User: How can a nanobody grip a site that mixes greasy tryptophan and methionine side chains with charged loops and polar backbone? The target is a RING-type domain-containing protein from Bacteroidota.

Target sequence: MPKSVEILCPKCDWKPDGRAWWMCTCGHLWNTFETGGRCPACRKQWEETQCPNDGGGCGAISPHLDWYRGLDDWLIEELEQITILSPA

Starting nanobody: QVQLQESGGGLVQAGGSLRLSCAASGRTSSIFNMGWFRKAPGKEREFVAAINWNDGSTYYADSVKGRFAFSRDNAKNTVYLQMNSLKPEDTAVYYCVAALLLYYGGREVLNSVYWGQGTQVTVSS

Reply: It has to bury nonpolar surface while finding partners for the polar groups it takes out of water. Computation, not experiment, underlies every structure and binding effect described here. Numbering runs sequentially along each chain, with no antibody scheme.

User: The starting nanobody has no reliable pose, so its contacts are unknown. Does swapping its Tyr59 to Arg in CDR2, with Leu102 to Met and Tyr104 to Arg in CDR3, disrupt association?

Reply: No, predicted association is promoted, and this mutant becomes the current lead. Arg104 lies against target Glu48, Ile61 and Pro63, forming a salt bridge with the glutamate. Arg59 grazes target Cys26, and Met102 grazes target Ile61. Charge pairing may help, but no single swap can take the credit.

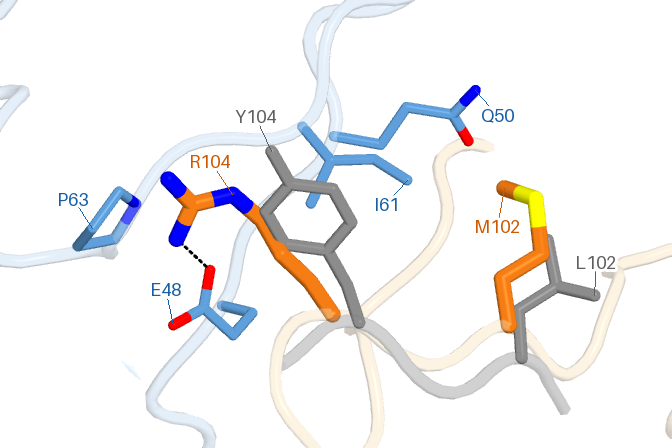
Tyr104 to Arg and Leu102 to Met, with old side chains gray, new ones orange, and target Glu48, Gln50, Ile61 and Pro63 blue. In every panel, a dashed line is a polar contact in that particular model; the text counts only contacts that most of the models share.

User: Ala99 in CDR3 rests on target Met23. Any binding penalty from Ala99 to Leu?

Reply: Yes, a predicted penalty, so alanine stays. The mutant cannot be placed with confidence, perhaps because leucine needs more room than the methionine leaves.

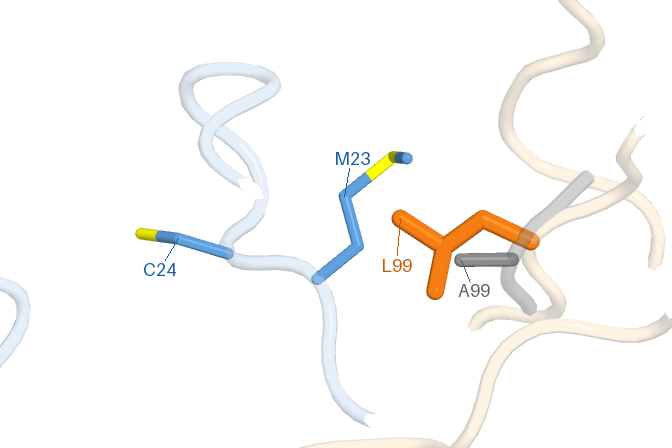
Ala99 to Leu, beside target Met23 and Cys24.

User: Phe32 in CDR1 contacts target Cys24 and Thr25. In CDR3, Glu108 pairs with target Lys44 and leans on target Trp46, while Asn111 shares a backbone hydrogen bond with target Met23. Do Phe32 to Arg, Glu108 to Ile and Asn111 to Phe together improve complementarity?

Reply: No, modelled binding worsens greatly, and the lead stands. No dependable pose emerges. Losing the acid or adding a bulky ring could be responsible, but this mutant cannot separate the three swaps.

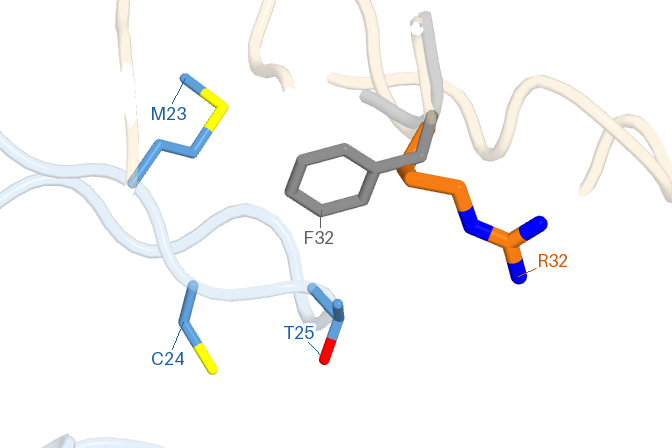
Phe32 to Arg, overlaid on the earlier pose with target Met23, Cys24 and Thr25.

User: The nanobody's Arg104 has that salt bridge to target Glu48 and touches target Ile61 and Pro63. Tell me whether Arg104 to Leu binds better or worse than the current lead.

Reply: Neither; predicted binding looks about equal, and arginine is kept. Leucine only brushes target Glu48 and Ile61, and binder Leu110 loses touch with target Met23. The salt bridge seems dispensable, possibly because pairing the charges barely repays stripping away their water.

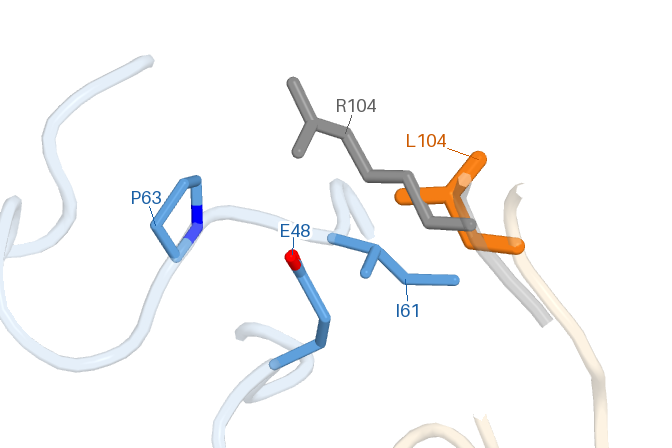
Arg104 to Leu, with target Glu48, Ile61 and Pro63.

User: Val109 in CDR3 sits against target Glu48 and Ile61. Weaker or stronger: the binder with Val109 to Ser?

Reply: Neither, by prediction, so valine remains. Serine keeps only the contact with target Ile61, and binder Leu110 again parts from target Met23. Valine's nonpolar bulk apparently adds little here.

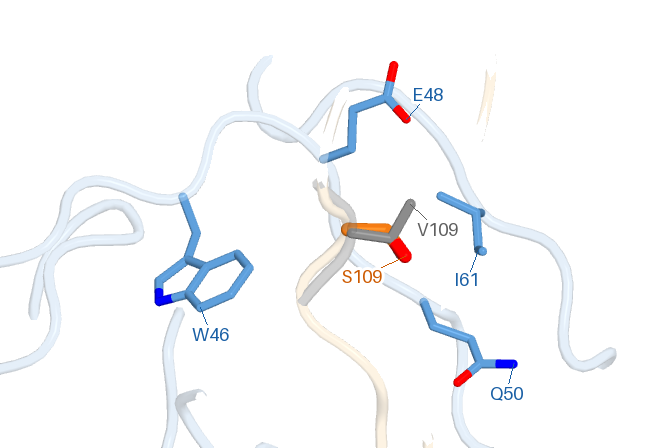
Val109 to Ser, among target Trp46, Glu48, Gln50 and Ile61.

User: Leu110 in CDR3 nestles among target Trp22, Met23, Trp30, Thr32 and Trp46, and its backbone hydrogen-bonds to that of target Glu48 and Gln50. Does Leu110 to Trp disrupt association?

Reply: Yes, computed association is severely disrupted, and the swap is dropped. There is no trustworthy pose to inspect. Tryptophan is hydrophobic too, but its double ring is probably too large for this pocket.

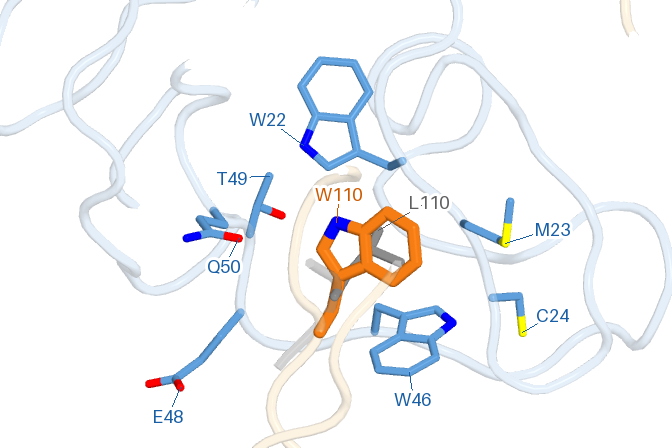
Leu110 to Trp, with target residues including Trp22, Met23 and Trp46.

User: Asn52 in CDR2 just reaches target Thr25 and Cys26. Any penalty from Asn52 to Val?

Reply: None is predicted, and no bonus either, so asparagine stays. Valine skims the same residues, suggesting a position too peripheral for this change in polarity to matter.

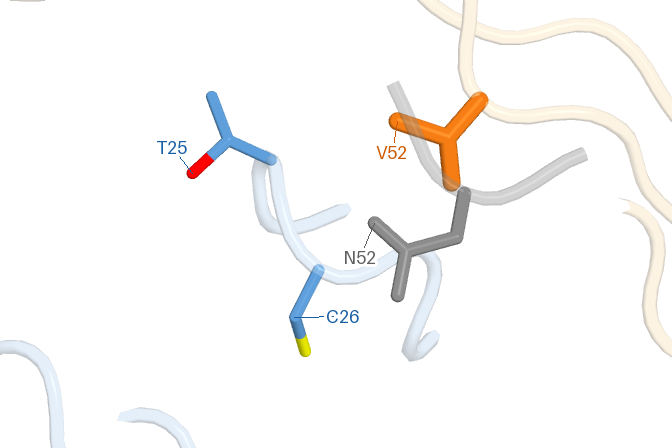
Asn52 to Val near target Thr25 and Cys26, with the old binder overlaid on the new pose.

User: Back to binder Phe32, which lies on target Cys24 and Thr25. Does Phe32 to Arg alone improve complementarity?

Reply: Yes, predicted binding improves greatly, making this the current lead. Arg32 keeps the contact with target Thr25 and hydrogen-bonds to the backbone of target Met23. Binder Phe37 also meets that methionine, while binder Ser112 loses its hydrogen bond to target Gln50.

Arginine likely helps by donating a hydrogen bond to a backbone carbonyl, which phenylalanine cannot do. The earlier triple mutant's setback therefore points to the swaps at 108 or 111, or to the combination.

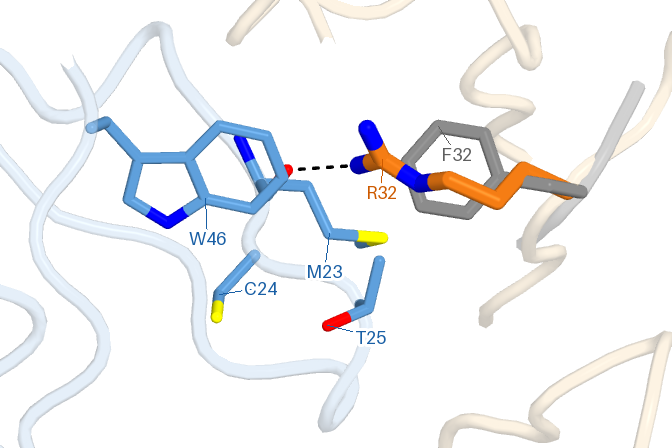
Phe32 to Arg, with target Met23, Cys24, Thr25 and Trp46.

User: Tyr114 in CDR3 makes glancing contact with target Asp54. Tell me whether Tyr114 to Asp leaves binding better or worse.

Reply: Better, as modelled, and the swap is carried forward. The local contacts don't explain it, since Asp114 sits near target Asp54 and like charges should repel. Elsewhere, binder Ser112 regains its bond to target Gln50, and binder Arg107 loses a salt bridge to target Glu48.

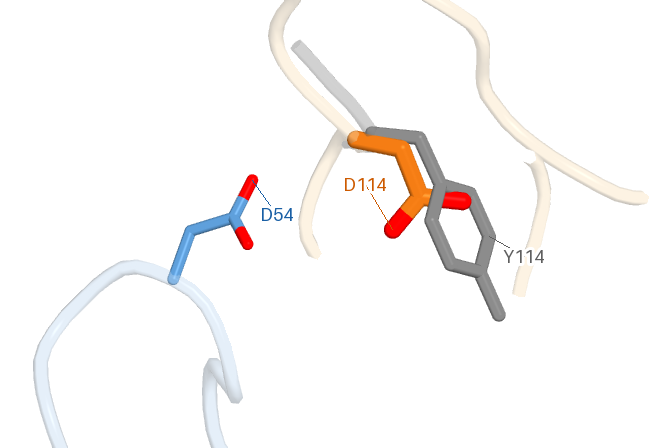
Tyr114 to Asp, beside target Asp54.

User: Binder Ala99 still rests on target Met23. Weaker or stronger with Ala99 to Asn?

Reply: Weaker in the prediction, so alanine is retained. Asparagine reaches target Met23 and Thr25, and binder Val97, Ser112 and Trp115 gain contacts. However, binder Arg32 loses its hydrogen bond to target Met23, and binder Asn33 stops packing against target Met23 and Thr25. As with leucine, extra bulk seems unwelcome, here perhaps displacing CDR1.

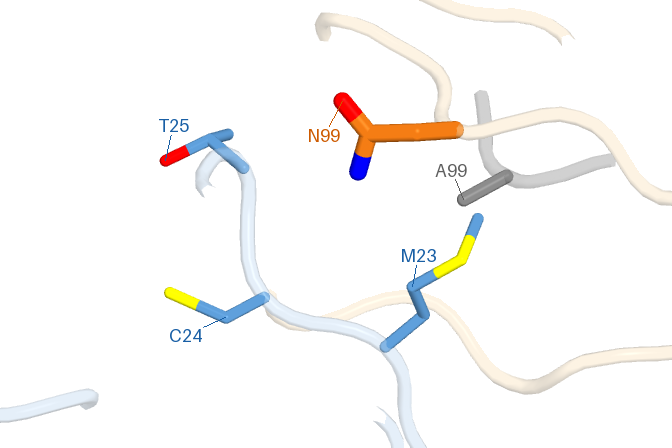
Ala99 to Asn, with target Met23, Cys24 and Thr25.

User: Binder Asn111 hydrogen-bonds to target Gln50, besides pairing backbones with target Met23. Does Asn111 to Thr disrupt association?

Reply: No, association is predicted to be promoted, and this becomes the current lead. Threonine preserves the backbone bond and packs against target Gln50 instead of bonding to it. Binder Arg107 recovers its salt bridge to target Glu48, while binder Glu108 loses its own to target Lys44. Being beta-branched, threonine may favor the extended shape that pairs with the target's strand.

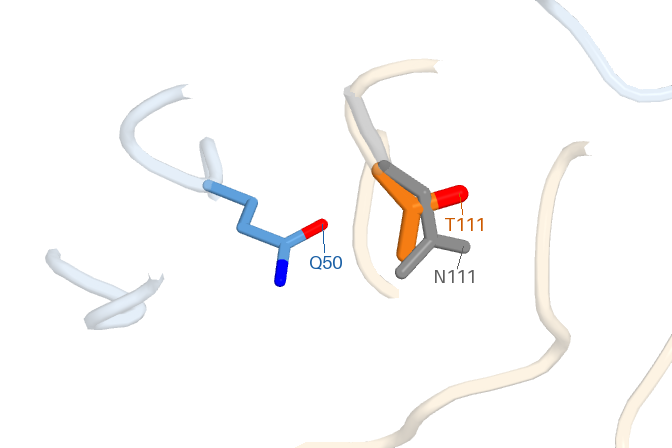
Asn111 to Thr, beside target Gln50.

User: Binder Arg32 now bonds to the target backbone at Met23 and Cys24, and binder Asn33 does so at Thr25. Both touch that threonine, and Asn33 also touches the methionine. Binder Leu110 fills the tryptophan-lined pocket. Any penalty from combining Arg32 to Leu, Asn33 to Gln and Leu110 to Gly?

Reply: Yes, a large computed penalty, and none is kept. The pose becomes uncertain. Leucine cannot make arginine's hydrogen bonds and glycine would empty the pocket, but the blame cannot be divided from this mutant.

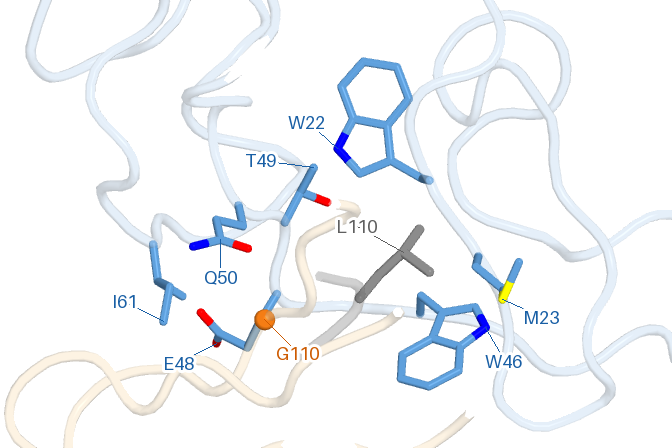
Leu110 to Gly, overlaid on the earlier pose near target Trp22, Met23, Trp46 and Ile61.

User: Take just the binder's pocket leucine, which contacts target Trp22, Trp30 and Trp46. Does Leu110 to Gly alone improve complementarity?

Reply: No, predicted binding worsens sharply, and the lead is unchanged. Again no credible pose appears, so this swap suffices to do the damage. Glycine presumably gives up buried nonpolar surface and loosens the backbone that pairs with the target.

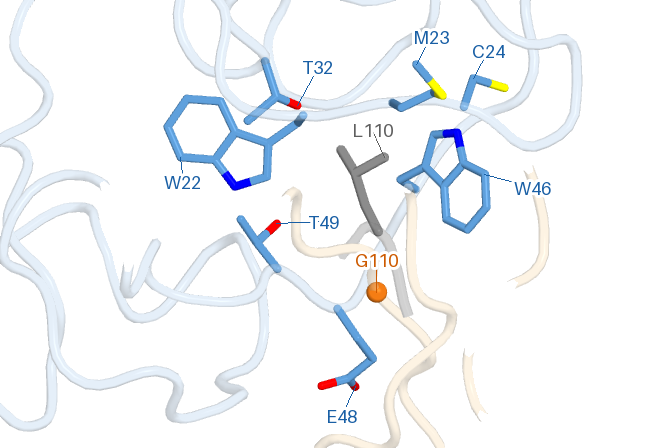
Leu110 to Gly, overlaid on the earlier pose near target Trp22, Met23, Thr32 and Trp46.

User: Besides those tryptophans, binder Leu110 touches target Met23 and Thr32. Tell me whether Leu110 to Thr binds better or worse than the current lead.

Reply: Far worse, by prediction, so leucine stays. Threonine keeps the backbone bonds and tryptophan contacts and adds a hydrogen bond to target Glu48's backbone, but no longer reaches target Met23 or Thr32. Binder Glu108 regains its salt bridge, while binder Arg59 loses a bond to target Gly27's backbone and binder Thr111 leaves target Gln50. The added polar contacts apparently cannot compensate for an underfilled hydrophobic pocket.

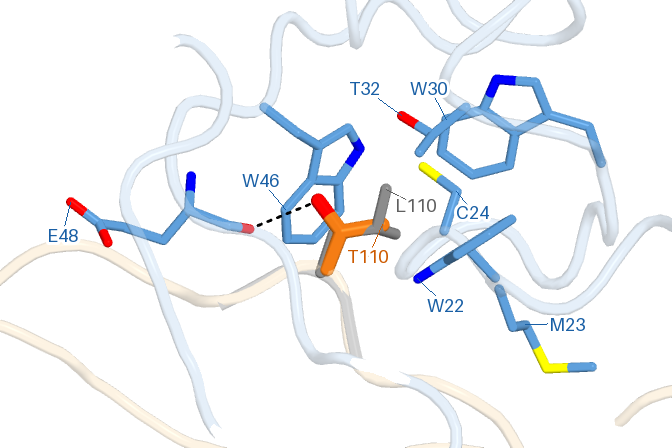
Leu110 to Thr, with target residues including Trp22, Trp30, Trp46 and Glu48.

User: Starting from the same leucine in the same pocket, is the binder weaker or stronger with Leu110 to Met?

Reply: Weaker, as computed, though less drastically, and the swap is not kept. Methionine holds the backbone bonds and most pocket contacts, trading target Thr32 for Cys24. Binder Glu108 again pairs with target Lys44, and binder Thr111 slips off target Gln50. A flexible, unbranched chain probably matches the pocket's chemistry but fits its shape less well.

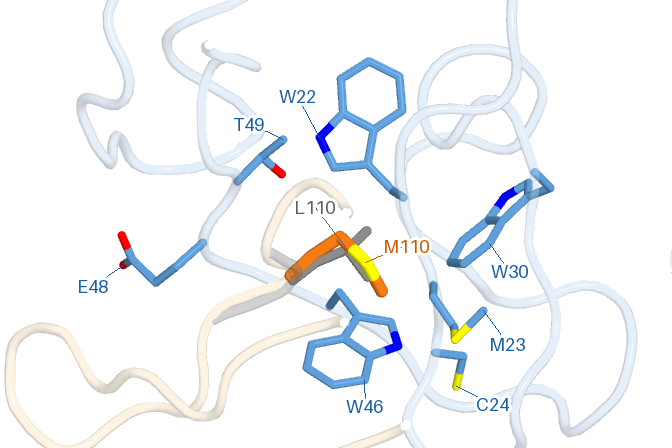
Leu110 to Met, with target residues including Trp22, Cys24, Trp30 and Trp46.

User: In the current lead, Glu108 leans on target Trp46 without a salt bridge. Does Glu108 to His disrupt association?

Reply: Yes, modelled association is badly disrupted, so glutamate remains. The mutant has no reliable placement. Negative charge near target Lys44 may matter even without a direct bridge, or the ring may fit poorly; the contacts don't settle it.

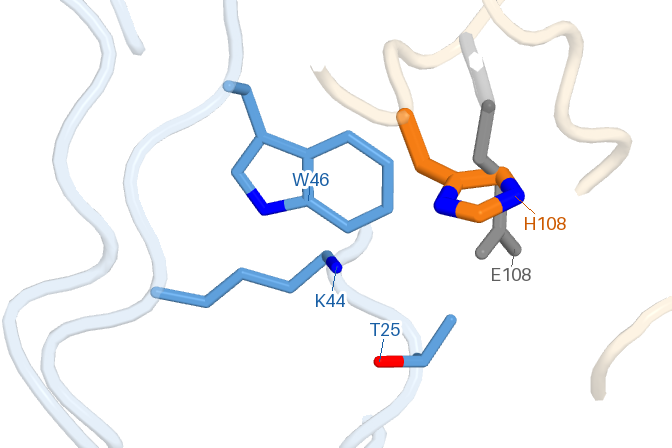
Glu108 to His, overlaid on the earlier pose with target Thr25, Lys44 and Trp46.

User: The binder's Arg32 bonds to target backbone, its Val109 touches target Glu48 and Ile61, and its Leu110 occupies the pocket. Any penalty from Arg32 to Tyr, Val109 to Thr and Leu110 to Ile together?

Reply: Yes, a heavy predicted penalty, and the lead stands. No convincing pose results. Since position 109 tolerates serine, suspicion falls on losing arginine's bonds or moving leucine's branch point, though neither is isolated.

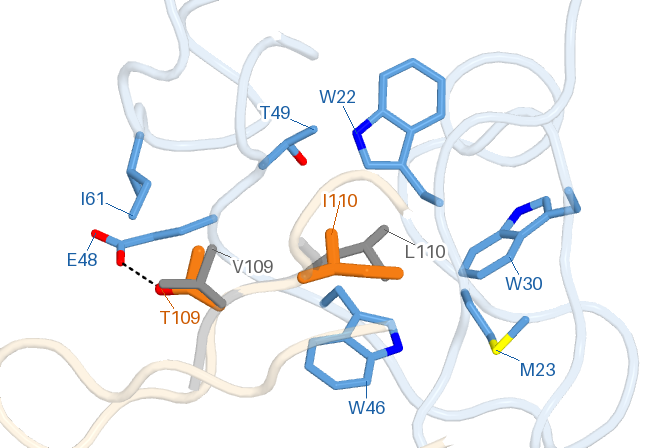
Leu110 to Ile and Val109 to Thr, near target Trp22, Trp30, Trp46 and Ile61.

User: Arg107 in CDR3 forms salt bridges with target Glu47 and Glu48, with binder Val109 on target Ile61 and binder Leu110 in the pocket. Do Arg107 to Lys, Val109 to Gly and Leu110 to Phe improve complementarity?

Reply: No, expected binding worsens greatly, and all three are discarded. Without a dependable pose, a plausible guess is that phenylalanine crowds the pocket, as tryptophan may. Lysine's shorter reach and glycine's flexibility could also contribute.

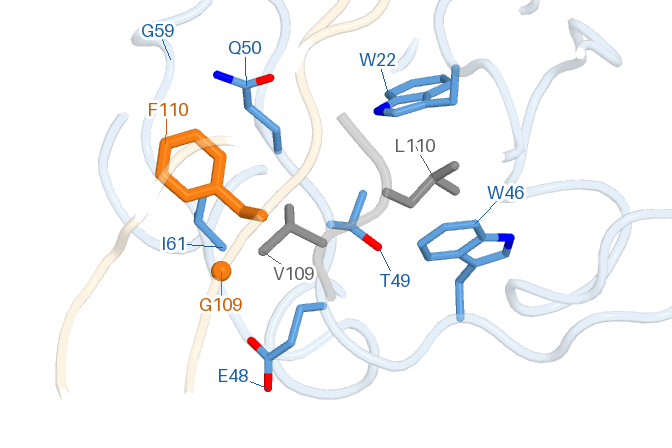
Leu110 to Phe and Val109 to Gly, overlaid on the earlier pose near target Trp22, Trp46, Glu48 and Ile61.

User: Which design comes out best overall?

Reply: The one carrying Phe32 to Arg, Tyr59 to Arg, Leu102 to Met, Tyr104 to Arg, Asn111 to Thr and Tyr114 to Asp. It is predicted to bind far better than the start, with a confidently modelled interface.

Its sequence: QVQLQESGGGLVQAGGSLRLSCAASGRTSSIRNMGWFRKAPGKEREFVAAINWNDGSTRYADSVKGRFAFSRDNAKNTVYLQMNSLKPEDTAVYYCVAALLMYRGGREVLTSVDWGQGTQVTVSS

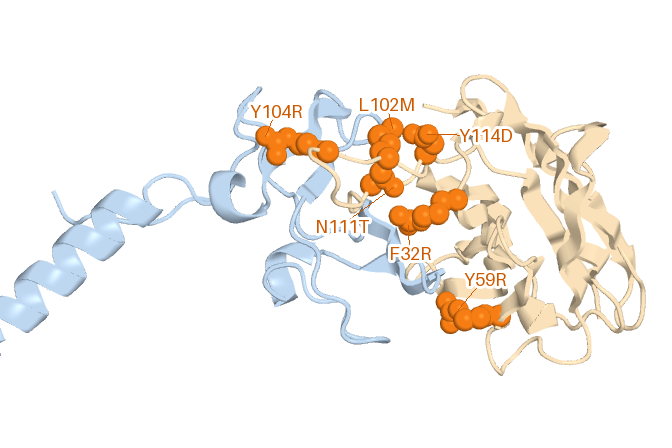
The whole final complex, with the target pale blue, the binder pale orange and side chains that differ from the start as orange spheres.

User: So what does this target want from a binder?

Reply: The predictions favor a CDR3 whose residues 110, 111 and 113 pair with the target's backbone, with leucine at 110 seated among target Trp22, Trp30 and Trp46. They also favor arginine at binder position 32, bonding to the backbone of target Met23 and Cys24. Around these, the preferred binder residues are a small alanine at 99, glutamate at 108, threonine at 111 and, for unclear reasons, aspartate at 114. Binder positions 52, 104 and 109 each tolerate the single swap tried.

The predictions argue against enlarging 99, putting histidine at 108, or making 110 smaller, polar or aromatic; even methionine falls short there. They favor a snug fit in that pocket over extra polar contacts nearby.